# Side-chain edits in a nanobody against a GIY-YIG nuclease family protein

This site on a GIY-YIG nuclease family protein from Eubacteriales presents a binder with mixed chemistry. Acidic and basic side chains lie close together on a helix, while the neighboring strands offer hydrophobic groups and backbone hydrogen-bonding partners. A nanobody has to cover the nonpolar surface while accommodating the charges beside it.

Target sequence: MAYYTYIIRCEDDSLYTGITTDLTRRFAEHEGKGSKGAKYTASRRPIRFEAAWELPDRAHASKLEYRLKTLAKSDKELLIRGETPADLGLLPYTRIHIK

Starting nanobody: EVQLLESGGGEVQPGGSLRLSCAASGFTLSSYSMDWYRQAPGKQREWVSVILRSGQTLYAESVKGRFTISRDNAKNTLYLQMSSLRAEDTAVYYCARVDPDSPGSSPDSWGQGTLVTVKP

Folding the sequences together gives this model.
Amino acid sequence: MAYYTYIIRCEDDSLYTGITTDLTRRFAEHEGKGSKGAKYTASRRPIRFEAAWELPDRAHASKLEYRLKTLAKSDKELLIRGETPADLGLLPYTRIHIK
Amino acid sequence: EVQLLESGGGEVQPGGSLRLSCAASGFTLSSYSMDWYRQAPGKQREWVSVILRSGQTLYAESVKGRFTISRDNAKNTLYLQMSSLRAEDTAVYYCARVDPDSPGSSPDSWGQGTLVTVKP
């Protein structure tokens, strides 16, 4: 079972970070009516994935999620553009290709 | 009733190309997110690519730069253009539909699959 950590951009230009086992379903949950997504995205319409990573298990995905949530937005923007933060390279992730 | 019918699989040499098609009926393709999955012999089914309702596309690392997902809304057909094929791409390929209003059962519809064989 694959685990993913992801960043989505919302209509107000804010970023939301989460984990899932299914990127397609999770995005649909964020888009959908009411309470199936996250509280944050319930009032901020998601517009696209900006980044995603595959990890071998939930614990690794949660560690990456935590580290991403502690980054300033400007650092997340660099990461989205593909610049590698020094501390994140130690996790065993594989980056999902987004077009 | 919802149907997804894959075609275009076959045998190919390493480095070759194939285009898979998934003809959809019973629903409007562009109203749903659409996935490609694959299952190699003896392995679990794995996600390959998605095209979201918005048109954004995502790809597993194993296929990046080699596969392109697309759709033709006029023909109600999903495509997977595969190039630079390798032996590890040998699998049965499935298209699948995700319903944004009931995502907890996702994917909610699957095709029957089309076999791609890349000679070692």

Residues are numbered sequentially along each chain, without an antibody numbering scheme. All structures and binding effects described here are computed, and none is measured in the laboratory. Each variant is compared with its parent, the best design up to that point.

## 1. S106G

S106G, in CDR3, comes out far ahead in the prediction and becomes the parent. Ser106 rests against target Arg25, whereas Gly106 only grazes target Asp22 and Arg25. Since the gain comes with less packing, it may reflect relief of crowding or a loop conformation that glycine adopts more easily.

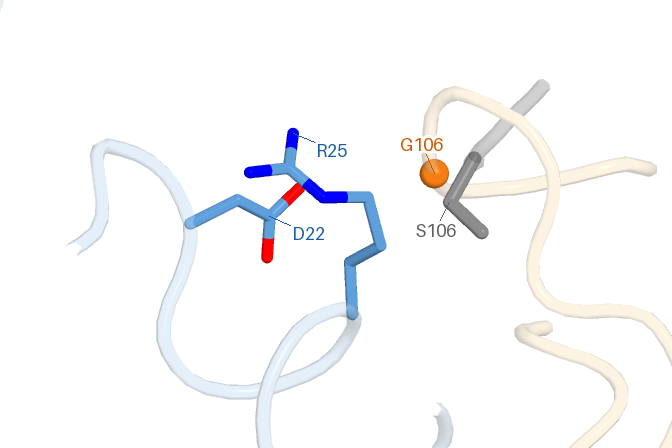
S106G beside target Asp22 and Arg25, with the old side chain in gray, the new residue in orange and target residues in blue. In every panel, a dashed line is a polar contact in that particular model; a bond that most other predictions lack is treated as absent in the text.

## 2. G106K

With G106K, predicted affinity is far lower, so Gly106 stays. Glycine fits lightly beside target Asp22 and Arg25, but the lysine variant cannot be placed reliably. A long, positive side chain may be hard to accommodate so near the arginine.

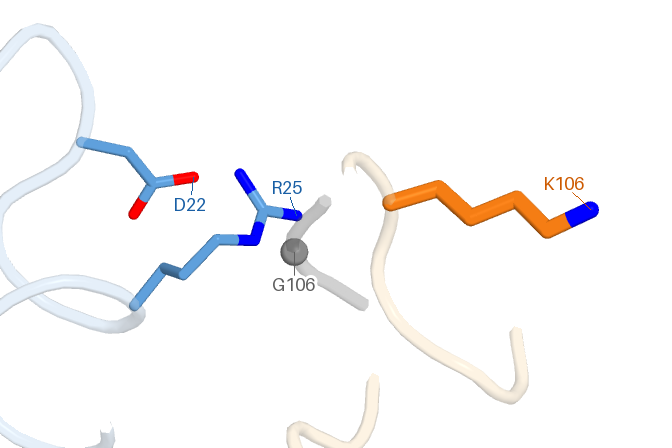
G106K with target Asp22 and Arg25.

## 3. L58F

The CDR2 edit L58F falls far behind in the prediction and is dropped. Leu58 nestles among target Phe49, Ile96 and Ile98, a hydrophobic patch on the strands. Phenylalanine is also nonpolar, yet it yields no dependable model of the complex, suggesting that the patch suits a branched chain better than a larger, rigid ring.

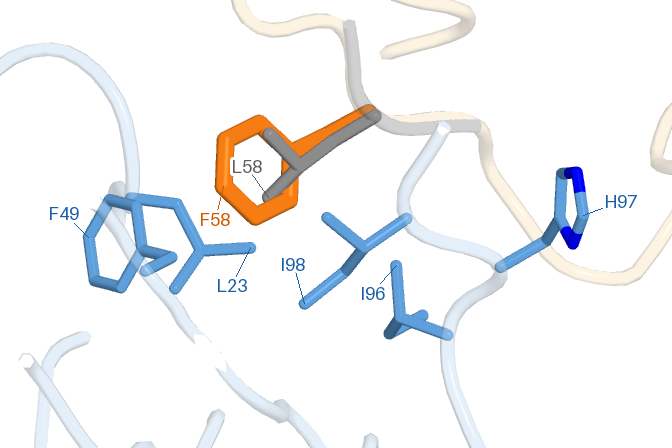
L58F among target Leu23, Phe49, Ile96, His97 and Ile98.

## 4. Q56W

Predicted affinity drops sharply with Q56W in CDR2, and the parent stands. Gln56 lies against target Arg48, Phe49 and Ile98 and hydrogen-bonds to the backbone of that phenylalanine. The tryptophan variant's placement is uncertain. Its bulky indole probably cannot reproduce glutamine's combination of slim packing and a well-aimed amide.

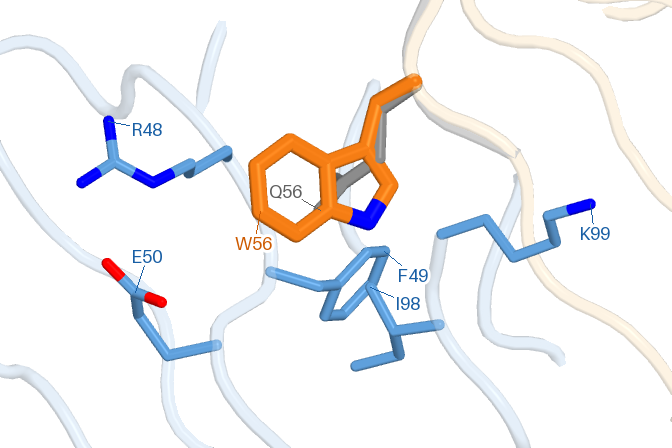
Q56W laid onto the parent's pose, near target Arg48, Phe49 and Ile98.

## 5. V50L

V50L, also in CDR2, raises predicted affinity and is carried forward with Gly106. Valine and leucine both contact target Thr24 on the helix. Leucine's extra carbon may fill the space better, although no new partner accounts for the gain.

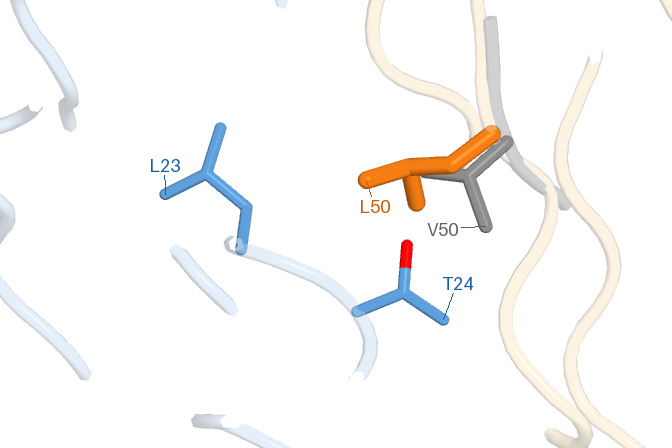
V50L beside target Leu23 and Thr24.

## 6. R53K

R53K in CDR2 comes out far behind in the prediction and is not kept. Arg53 forms a salt bridge with target Glu31, while Lys53 finds no lasting partner. The binder shifts, separating its Gln56 from target Ile98 and its Pro103 from target Glu29. Positive charge alone appears insufficient, perhaps because lysine lacks arginine's reach and broad hydrogen-bonding tip.

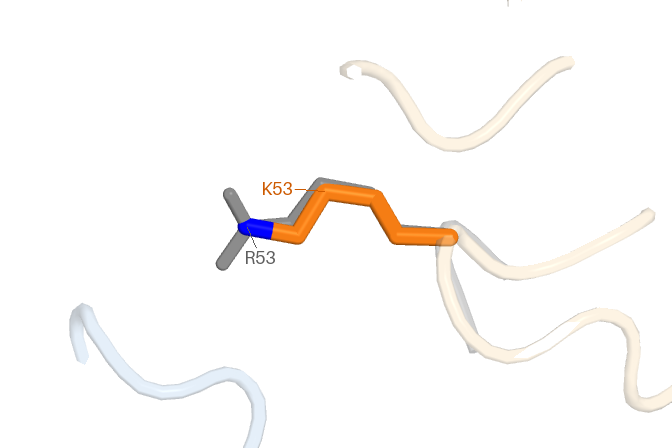
R53K with the parent laid onto the new pose and no target residue near enough to draw.

## 7. L52D

For L52D in CDR2, predicted affinity is much lower, and leucine is retained. Leu52 sits against target Phe27 and Phe49. The variant docks differently, with Asp52 hydrogen-bonded to the backbone of target Ala59 and near the like charge of target Asp57. The cost of burying a carboxylate against aromatic rings plausibly disfavors the original arrangement.

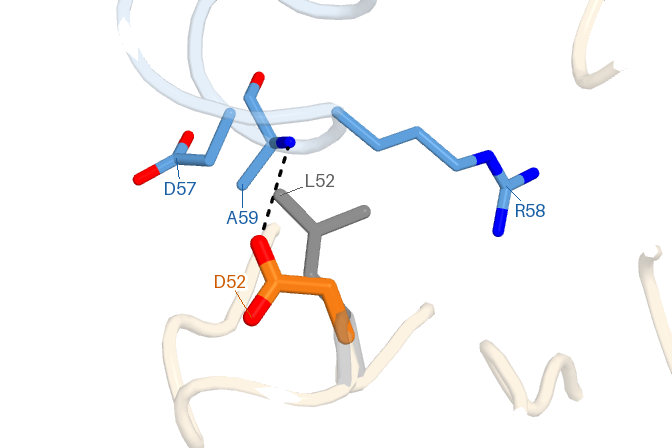
L52D with the parent laid onto the new pose, near target Asp57, Arg58 and Ala59.

## 8. G106D

G106D trails the parent by a wide margin in the prediction and is set aside. Glycine's glancing contacts with target Asp22 and Arg25 give way to an unresolved binding mode. Serine, lysine and aspartate all fare worse than glycine, which points to limited room or backbone geometry more than to charge.

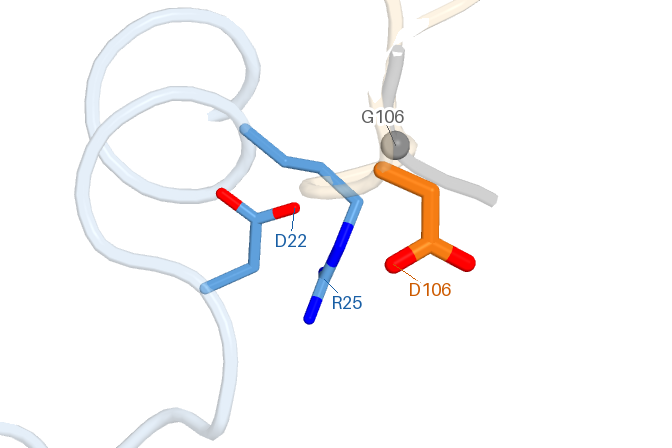
G106D laid onto the parent's pose, beside target Asp22 and Arg25.

## 9. Y59H

The CDR2 edit Y59H greatly lowers predicted affinity, so Tyr59 remains. Tyrosine pairs backbone to backbone with target His97 and leans against target His97 and Lys99. Histidine could in principle keep the backbone bond, but the variant has no trustworthy placement, suggesting that the larger tyrosine ring matters too.

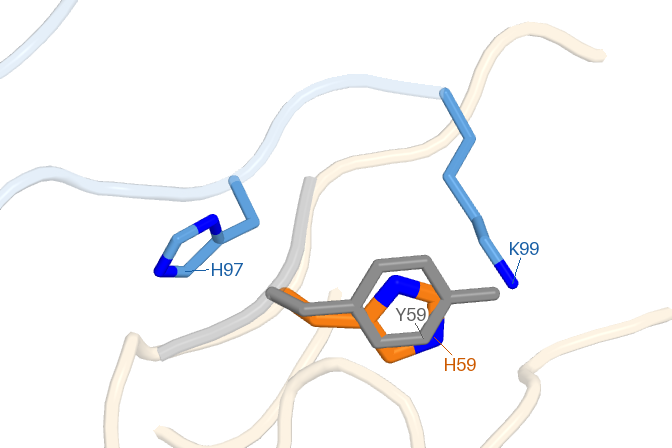
Y59H laid onto the parent's pose, with target His97 and Lys99.

## 10. R53Y

R53Y ends up far behind in the prediction, leaving the parent unchanged. Neutral tyrosine cannot replace the salt bridge from Arg53 to target Glu31, and no convincing complex emerges. Together with the lysine result, this suggests that both the charge and the shape of arginine count.

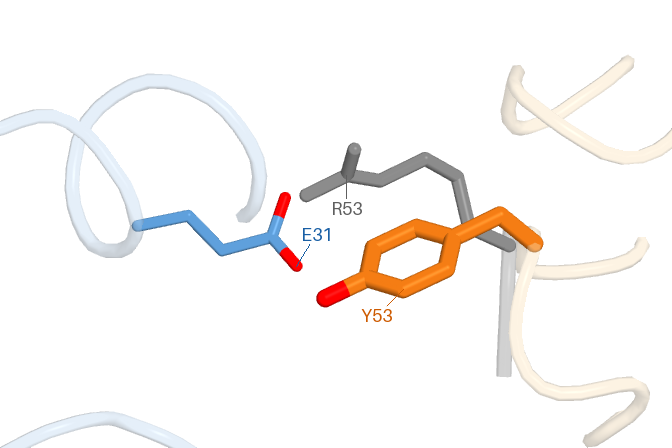
R53Y laid onto the parent's pose, near target Glu31.

## 11. T57Y

With T57Y in CDR2, predicted affinity is essentially unchanged, and the edit is not adopted. Tyr57 keeps threonine's backbone hydrogen bond with target Lys99 and adds packing against that residue. Elsewhere, binder Pro103 gains contact with target Arg25, while binder Leu50 loses target Thr24. These changes may offset one another.

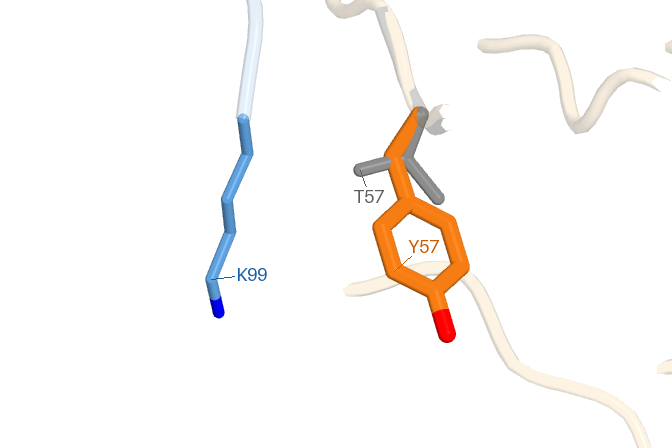
T57Y beside target Lys99.

## 12. L58F

L58F, now in a parent carrying Leu50, again comes out far behind in the prediction and is dropped. Leucine's fit against target Phe49, Ile96 and Ile98 is once more replaced by an uncertain placement. The change at binder position 50 evidently does not make the ring acceptable.

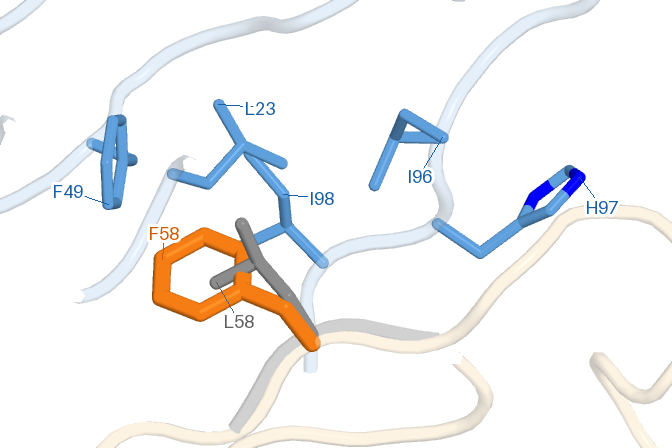
L58F laid onto the parent's pose, near target Phe49, Ile96 and Ile98.

## 13. L50F

Predicted affinity is far lower for L50F, so Leu50 stays. Leucine contacts target Thr24, and phenylalanine extends this to target Leu23 and Phe49. However, binder Leu52 loses its own contact with target Phe49, so the ring may be displacing a useful neighbor. Of valine, leucine and phenylalanine, the intermediate size fares best.

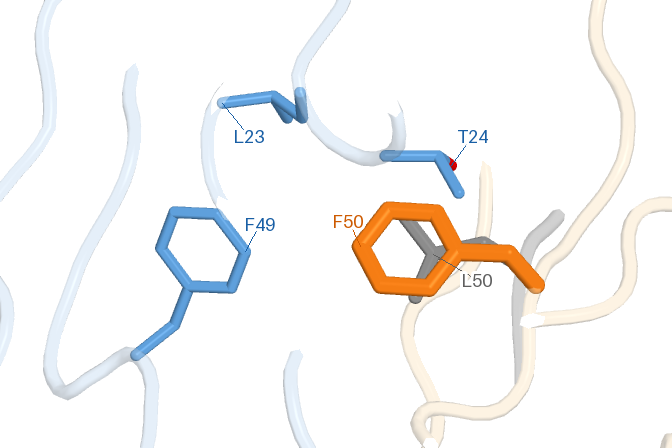
L50F with target Leu23, Thr24 and Phe49.

## 14. T57L

T57L comes out ahead in the prediction and joins Leu50 and Gly106 in the parent. Like threonine, Leu57 makes just a backbone hydrogen bond with target Lys99. Binder Pro103 gains contact with target Arg25, while binder Asp35 and Leu50 cease to press against target Thr24. A small resettling of the interface may help, but the contacts do not clearly explain the gain.

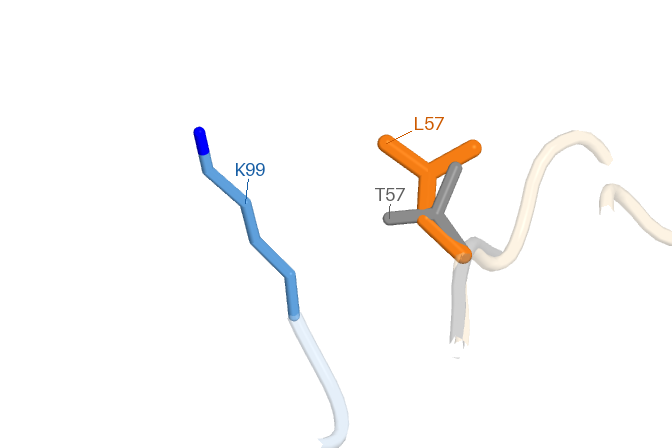
T57L beside target Lys99.

## 15. D35S

D35S, in CDR1, lowers predicted affinity and is not retained. Serine preserves the hydrogen bond from Asp35 to target Thr24 and removes a like charge near target Asp22. Binder Tyr37 gains a hydrogen bond to target Asp22, and binder Leu50 meets target Leu23 and Thr24. However, binder Pro103 loses target Arg25, Ala28 and Glu29, a loss along the helix that may outweigh those benefits.

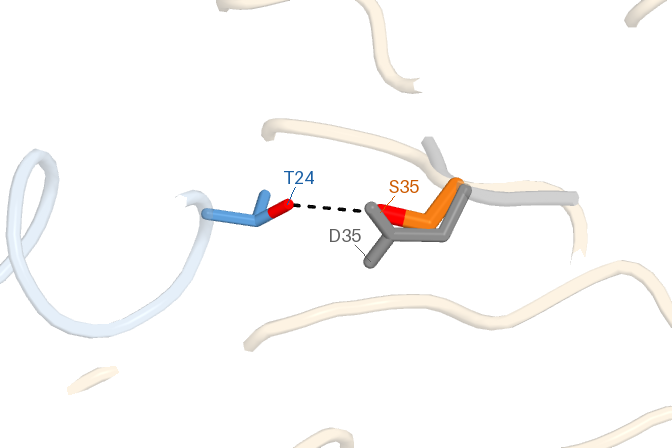
D35S beside target Thr24.

## 16. V98Y

The CDR3 edit V98Y finishes about level in the prediction, and the parent keeps Val98. Valine touches target Thr24, while tyrosine also lies against target Asp22 and Arg25 and hydrogen-bonds to the aspartate. The cost of stripping water from these polar groups may cancel the added interactions.

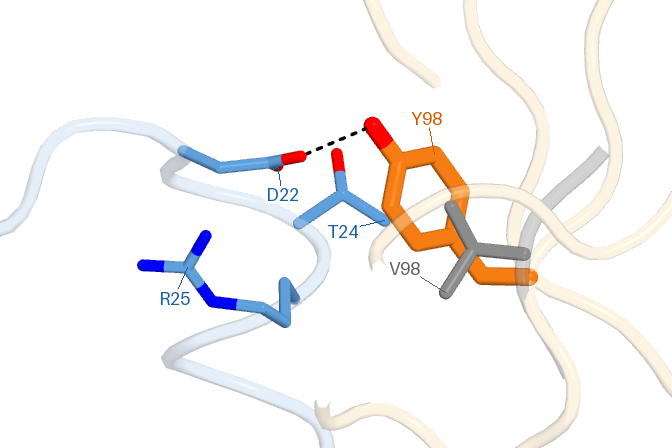
V98Y with target Asp22, Thr24 and Arg25.

## 17. L52F

L52F gives much lower predicted affinity and is discarded. Leu52 fits against target Phe27 and Phe49, whereas a ring at this position leaves the complex poorly defined. With aspartate also disfavored, the site seems to require both nonpolar character and a size close to leucine's.

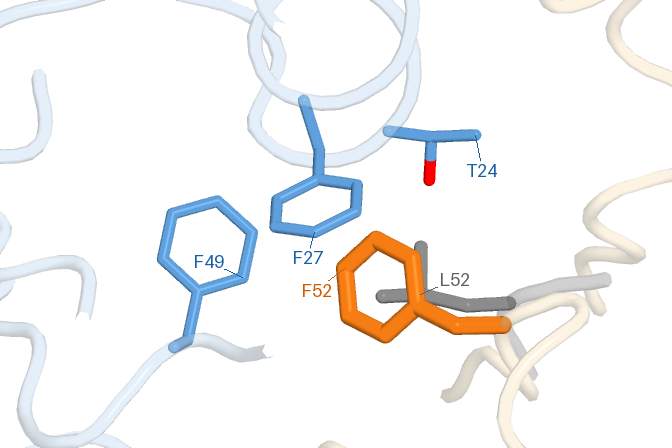
L52F near target Thr24, Phe27 and Phe49.

## 18. G104D

G104D in CDR3 falls behind in the prediction, so Gly104 is kept. Glycine skims target Arg25, Glu29 and Lys36. Aspartate contacts target Lys36 but brings negative charge close to target Glu29. Binder Asp35 regains packing with target Thr24, while binder Pro103 loses target Arg25. Repulsion and a disturbed loop could both contribute.

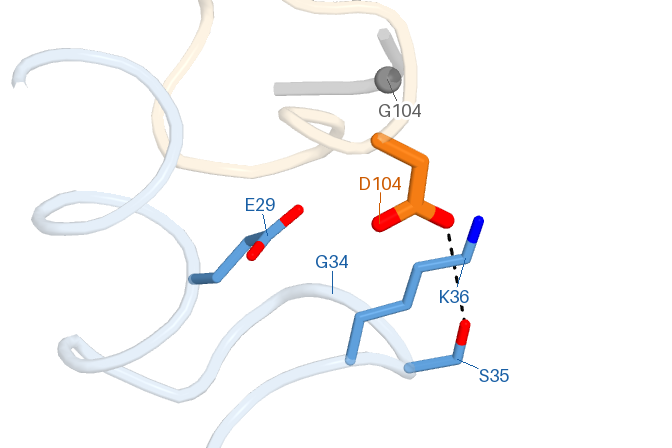
G104D with target Glu29, Gly34, Ser35 and Lys36.

## 19. D35L

D35L puts the variant far behind in the prediction, and the parent stands. Leucine removes the like charge near target Asp22, but its side chain cannot hydrogen-bond to target Thr24, and the binding mode becomes uncertain. Serine keeps that bond and suffers less, suggesting that a small polar group suits this position.

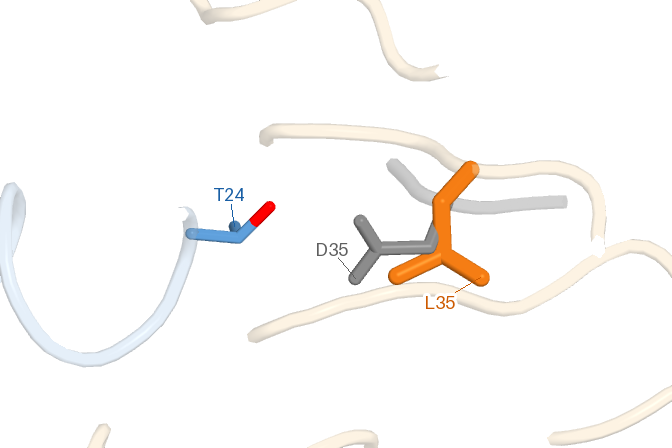
D35L beside target Thr24.

## The best design and what the target favors

The best design carries V50L, T57L and S106G. It comes out far ahead of the start in the prediction, and its interface is modelled with confidence.

Final nanobody: EVQLLESGGGEVQPGGSLRLSCAASGFTLSSYSMDWYRQAPGKQREWVSLILRSGQLLYAESVKGRFTISRDNAKNTLYLQMSSLRAEDTAVYYCARVDPDSPGSGPDSWGQGTLVTVKP

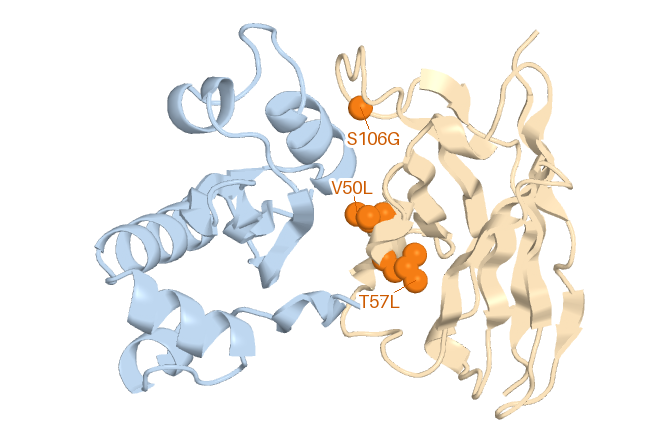
The whole final complex, with the target in pale blue, the binder in pale orange and side chains that differ from the start as orange spheres.

The predictions favor an interface carried largely by CDR2. Binder Leu52 and Leu58 cover the hydrophobic surface formed by target Phe27, Phe49, Ile96 and Ile98. Binder Gln56, Leu57 and Tyr59 hydrogen-bond to the target backbone, while framework Trp47 adds contact with target Tyr4 and Ile96. Leucine is also preferred at binder position 50 and arginine at 53, although the final model shows neither the leucine's earlier packing nor the salt bridge to target Glu31.

Along the helix, the predictions favor a hydrogen-bonding side chain at binder position 35, with aspartate ahead of serine. They also favor glycine at binder positions 104 and 106, near where Pro103 lies across target Arg25, Ala28 and Glu29. Binder position 98 accepts valine or tyrosine about equally.

The binder changes that the predictions disfavor are aromatic bulk at 50, 52, 56 or 58, aspartate at 52 or 104, either charge at 106, leucine at 35, histidine at 59, and lysine or tyrosine at 53. In these models, the target suits moderately sized aliphatic side chains on its nonpolar patch, intact hydrogen bonds to its backbone and a lean CDR3 loop against its charged helix.